User: I have a nanobody designed against an S-protein homolog from Linum. How does it sit on its target?

Target: MTTTTTVTAAAWTVAVAVLLTMGWSADGQIVKTTDVTVTNWLSKGQDLTMHCKSKEDDLGEQVLHKLGTFSWHFIPNFFGKTLFFCSFSWDGSGGNRYFDIYVEKRDKDRCTDCKWIVSEVGPCWYNATTAAYDVCYGYKSSLL

Starting design: EVQLVESGGGLVQAGGSLRLSCVASGITLKNHILAWYRQPPGNERDWVATILNETTLYADSVKGRFTVSRDNAKNTLYLQMNSLEPEDTATYYCWDFSKGIWGQGTLVTVSS

A model of the two together, with the target as the first chain:
Amino acid sequence: MTTTTTVTAAAWTVAVAVLLTMGWSADGQIVKTTDVTVTNWLSKGQDLTMHCKSKEDDLGEQVLHKLGTFSWHFIPNFFGKTLFFCSFSWDGSGGNRYFDIYVEKRDKDRCTDCKWIVSEVGPCWYNATTAAYDVCYGYKSSLL
Amino acid sequence: EVQLVESGGGLVQAGGSLRLSCVASGITLKNHILAWYRQPPGNERDWVATILNETTLYADSVKGRFTVSRDNAKNTLYLQMNSLEPEDTATYYCWDFSKGIWGQGTLVTVSS
């Protein structure tokens, strides 16, 4: 029922990420986890301010410096309705830009290591088949 | 095998125009985020323009003078540079954000 989310800060990324990439069930079976990574690819080297939330978790405001990353992992919930939605802003953005960075219906069957770059023109998803961030989306103008 | 090759640089007088081309081989540019950067002599590489499909963004210093475009049939990114100023002197690079690769650069020199 509950989505488990773990936030990885840059200073803690290696040790915590290794321990938390595999989940365990009550009967000792490995439970599949999903990782999401966002990388700041703003063109002028600006800092990216991002704030992502799900129904159950608030990941807090994060400031990513040039090429900085923020990642987290979770176990998609039993009902298949996991959603993380984010706001993004940077110097010159004219306010917040919005995007649903993880939507279970969209993403469950295409990635368990869901990598994104964020630039002024929108977020782009890493397509392992082409080895490129070539699936790109526009920002939403509002949370809706 | 995968590469971006810029061309069209050269010497031009202030007020003139040039069109730069960036031809891709080994990859298809359609749906990629593409950009032009420039490196003035003795300086860091600066962003010039970005294009994703119909969406374009420009650095303030070139807005209104430069136009970025793409021709997917020719697998080519373009930069039309008008009203050139000596401050536009730089090596110009194309960059494919989606693939993470740079071109080799083409030198543009604007004389007064």

Reply: The structures and outcomes here are a structural model's predictions, plausible but never measured. Residues are numbered sequentially along each chain, not by an antibody scheme.

The binder's I33 in CDR1, with L52 and L57 in CDR2, covers a mostly nonpolar patch around target V121, C124 and C136. In CDR3, W95 and F97 lie against target W41, while S98 and K99 hydrogen-bond to the target backbone at T130, A131 and Y133. From the framework, Y37 bonds to the backbone of target S43, and W47 rests on target S43 and K44.

User: What does the swap L52->T do? This leucine touches target V121 and C136.

Reply: It is predicted to bind much more weakly than the start, with no reliable bound arrangement. Threonine is shorter and more polar, so it probably covers these nonpolar residues poorly.

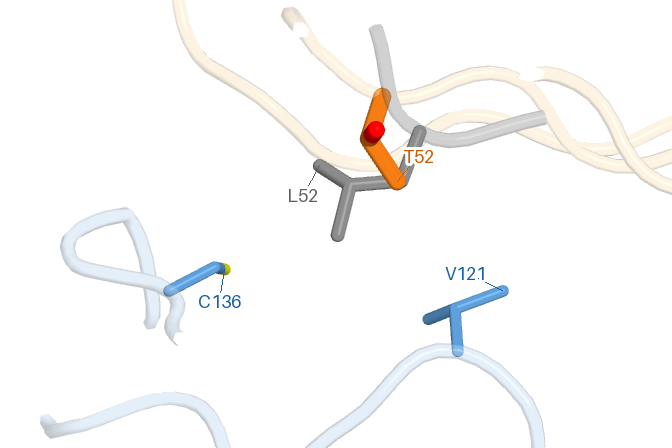
L52->T is shown beside target V121 and C136, with the old side chain gray, the new one orange and target residues blue. Dashes in these pictures mark polar contacts in a single prediction; only those that persist from model to model count as bonds in the text.

User: And L57->Y, where the leucine lies against target E120 and V121?

Reply: That scores far below the start. The binder's placement becomes uncertain, so it is only an inference that the rigid ring is too bulky here.

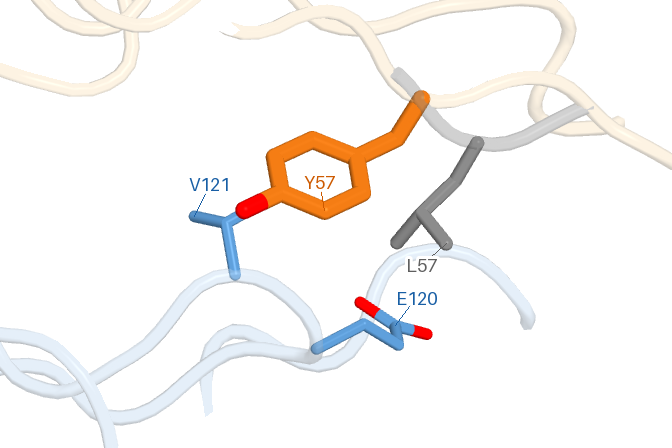
L57->Y appears with target E120 and V121.

User: T50 in CDR2 only grazes target S43 and V121. What about T50->I?

Reply: It comes out far behind in the prediction, without a dependable pose. Despite its light contact, this position may have little room for a larger side chain, or may need threonine's hydroxyl.

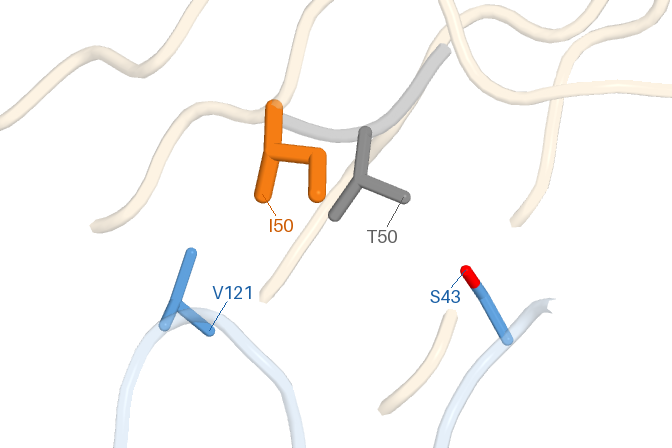
T50->I is drawn near target S43 and V121.

User: In CDR3, F97 rests on target W41. How does F97->L fare?

Reply: It is predicted to bind more tightly and becomes the current lead. Leucine keeps the contact with target W41 and also reaches I117. Its branched side chain probably fits this nonpolar spot better than a flat ring.

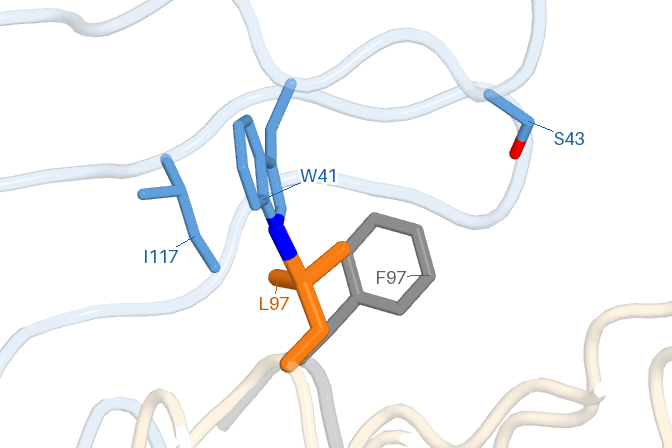
F97->L is shown among target W41, S43 and I117.

User: The binder's W95 also leans on target W41. What happens on adding W95->F?

Reply: The design scores far above the current lead and replaces it, now carrying both swaps. Phenylalanine still meets target W41, and binder K99 gains packing against target A131 and A132. The smaller ring may let CDR3 settle closer, which would explain contacts appearing away from the swap.

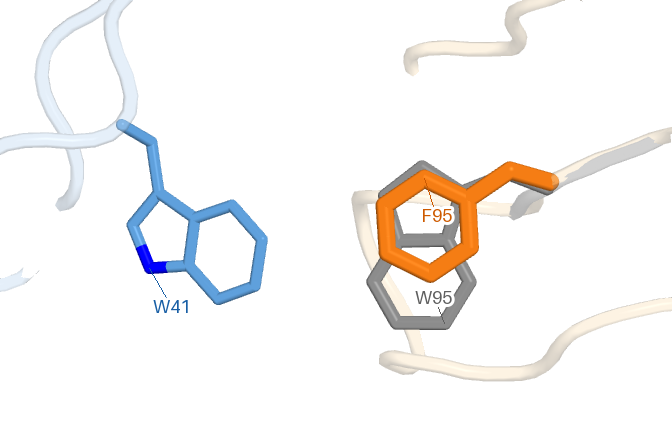
W95->F appears beside target W41.

User: Binder I33 contacts target V121 and C124. What does I33->Q give?

Reply: Weaker predicted binding than the current lead. Glutamine hydrogen-bonds to target S119 and still touches V121, but loses C124. The new bond probably does not repay the cost of placing a polar amide in a nonpolar patch.

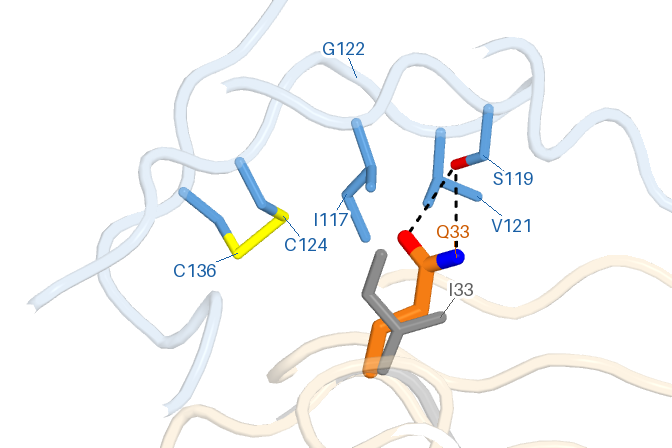
I33->Q is shown with nearby target residues, including S119, V121 and C124.

User: And I33->L, at that same contact with target V121 and C124?

Reply: It scores about level, so I33 stays. Leucine keeps target C124 and gives up V121, which suggests that a similarly sized hydrocarbon can serve even with somewhat different contacts.

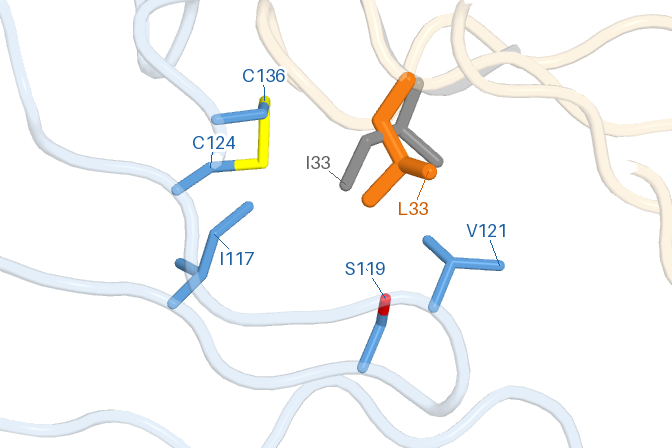
I33->L is drawn by the target patch containing V121, C124 and C136.

User: What if that isoleucine is changed by I33->P?

Reply: This round comes out behind in the prediction. Proline touches target C124 and C136, and binder T50 picks up target V121. The contacts alone do not explain the drop, though proline's constrained backbone may strain CDR1.

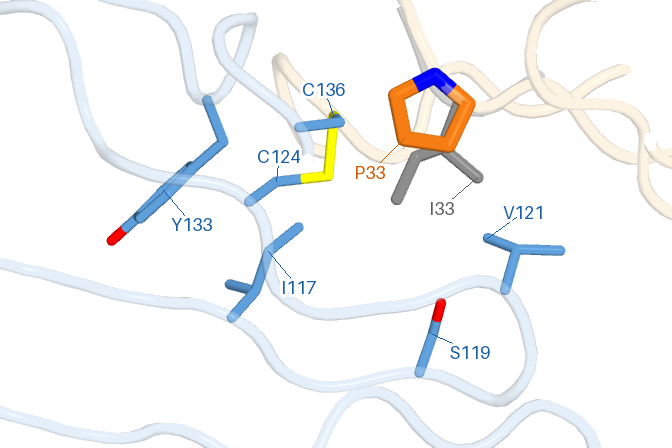
I33->P appears amid target residues including V121, C124 and C136.

User: Back at binder T50, with its faint contact to target S43 and V121, how does T50->N do?

Reply: It scores below the current lead, even though asparagine forms a hydrogen bond to target S43. Like isoleucine, it is larger than threonine and lacks the hydroxyl, so either difference could matter.

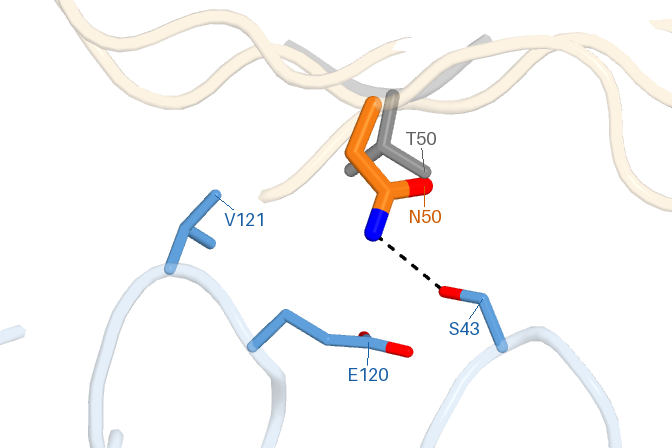
T50->N is shown with target S43, E120 and V121.

User: Binder S98 lies against target Y133, pairs with it backbone to backbone, and also hydrogen-bonds to its backbone through the side chain. What about S98->E?

Reply: The variant is predicted to bind far more weakly, and no trustworthy pose emerges. Glutamate is longer, charged and unable to donate a hydrogen bond as serine does, so it probably disrupts this close pairing.

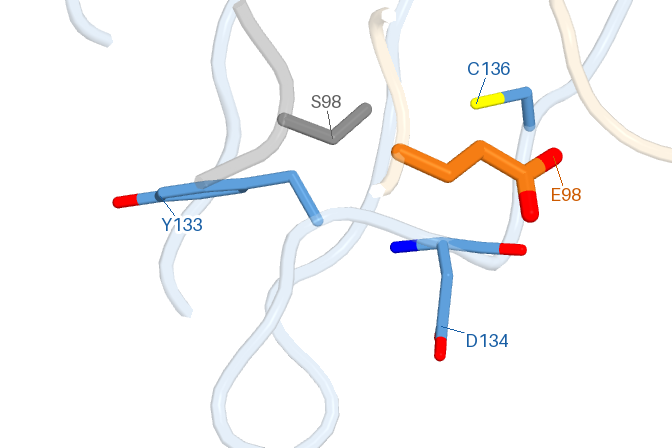
S98->E is drawn beside target Y133, D134 and C136.

User: How does S98->N fare in place of the serine bonded to target Y133?

Reply: It falls far behind in the prediction, again with no settled placement. Asparagine is neutral and can donate hydrogen bonds, so serine's small size and geometry seem to matter beyond polarity.

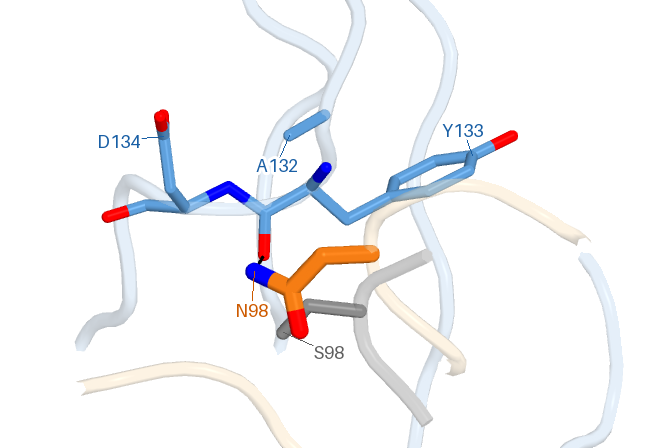
S98->N appears with target A132, Y133 and D134.

User: N31 in CDR1 just brushes target D134 and C136. What does N31->A change?

Reply: The prediction is essentially unchanged, and the current lead keeps N31. Alanine brushes the same residues, suggesting that the amide contributes little.

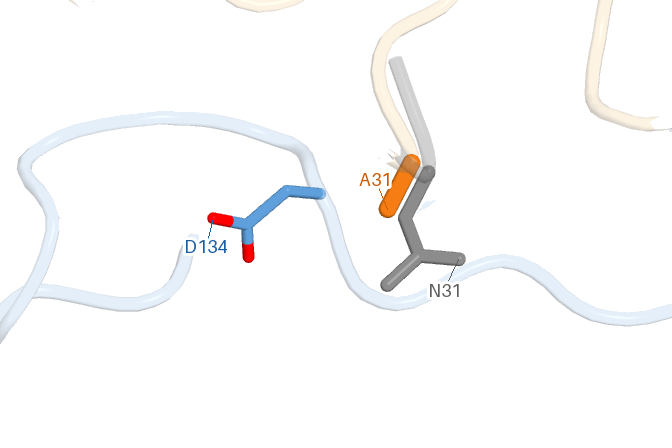
N31->A is shown near target D134.

User: And L52->D, replacing the leucine on target V121 and C136?

Reply: It scores far below the current lead and cannot be placed reliably. Burying a charge against nonpolar residues is usually costly. Together with the threonine round, this suggests a need for leucine's hydrophobic bulk.

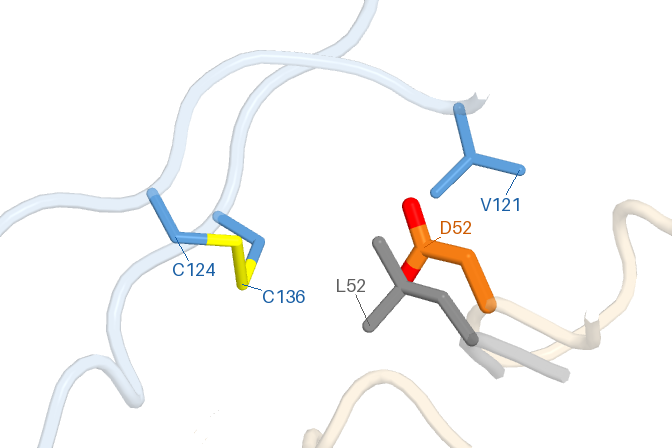
L52->D is drawn with target V121, C124 and C136.

User: Binder L97 now touches target W41 and I117. What comes of L97->I?

Reply: It comes out ahead in the prediction and becomes the current lead, with F95 retained. Isoleucine keeps target W41 but loses I117, while framework D60 gains a salt bridge to target K44. Branching nearer the backbone may shift how the binder sits, so the benefit could be indirect.

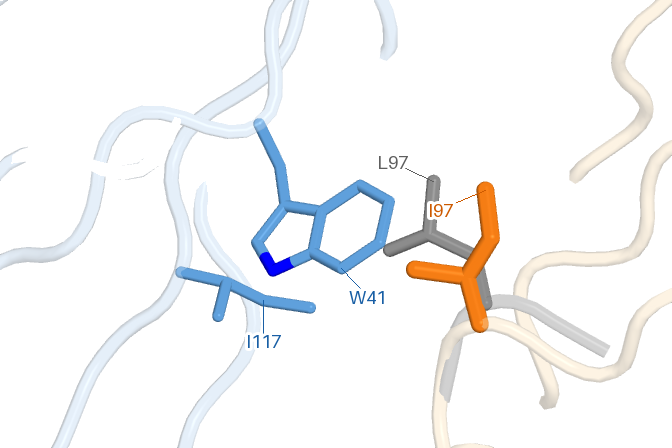
L97->I appears beside target W41 and I117.

User: On this design, what does S98->L do where serine bonds to target Y133?

Reply: Predicted binding is much weaker, with no dependable pose. Leucine adds bulk and removes the hydroxyl, probably hindering the close approach of the two backbones.

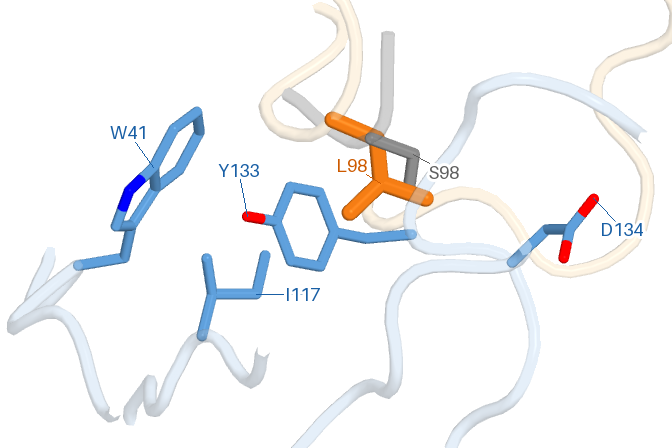
S98->L is shown with target W41, I117, Y133 and D134.

User: And S98->N at that contact with target Y133, now with binder I97 in place?

Reply: It scores far below the current lead, and its placement is again uncertain. The neighboring swap does not appear to relax the preference for serine.

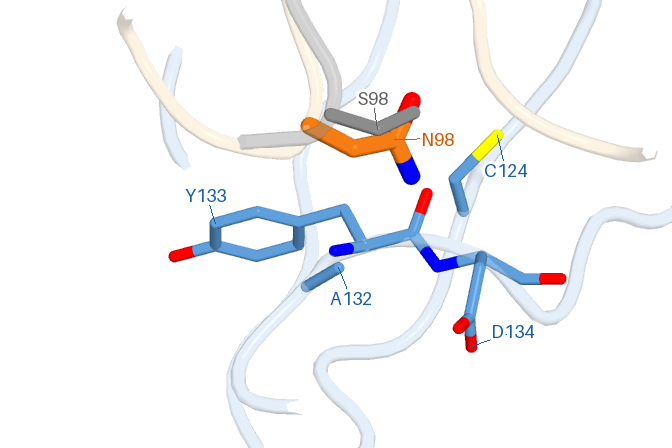
S98->N is laid onto the earlier design's pose, beside target C124, A132, Y133 and D134.

User: Which design stands best overall?

Reply: The one carrying W95->F and F97->I, the latter reached by way of leucine. It is predicted to bind much more tightly than the start, with a confidently modelled interface. Binder H32 now rests on target D134 and binder T55 on target V121, while the starting hydrogen bond from binder Y37 no longer appears.

Final design: EVQLVESGGGLVQAGGSLRLSCVASGITLKNHILAWYRQPPGNERDWVATILNETTLYADSVKGRFTVSRDNAKNTLYLQMNSLEPEDTATYYCFDISKGIWGQGTLVTVSS

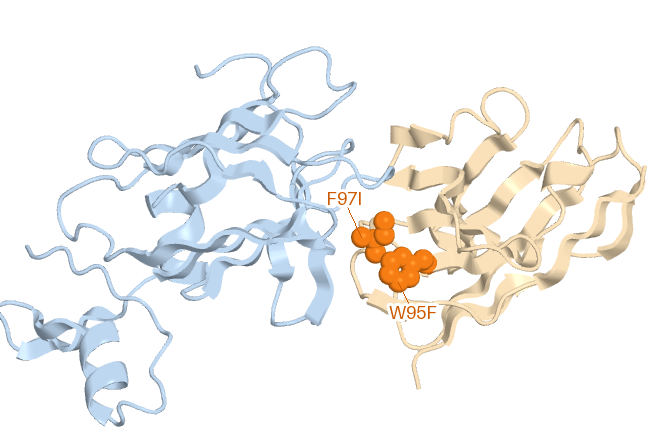
The whole final complex shows the target in pale blue and the binder in pale orange, with the side chains from W95->F and F97->I as orange spheres.

User: So what does this target want from a binder?

Reply: Against target W41, the predictions favor hydrophobic side chains smaller than the starting ones: phenylalanine at binder position 95, and isoleucine ahead of leucine at 97. Along target T130 to Y133, they favor hydrogen bonds to the backbone from binder S98 and K99. Every larger replacement tried for that serine, whether charged, polar or nonpolar, scores far below it.

Over target V121, C124 and C136, they favor aliphatic side chains: isoleucine or leucine at binder position 33, and leucine at 52 and 57. The changes to avoid there are polar residues at 33 or 52, proline at 33 and tyrosine at 57. Binder W47 and D60 supply packing and a salt bridge at target K44, though neither is varied.

Among the binder's light contacts, the predictions tolerate alanine at 31 but favor keeping threonine at 50. Overall, they favor nonpolar fit and preserved backbone pairing over the extra hydrogen bonds offered by glutamine at 33 or asparagine at 50.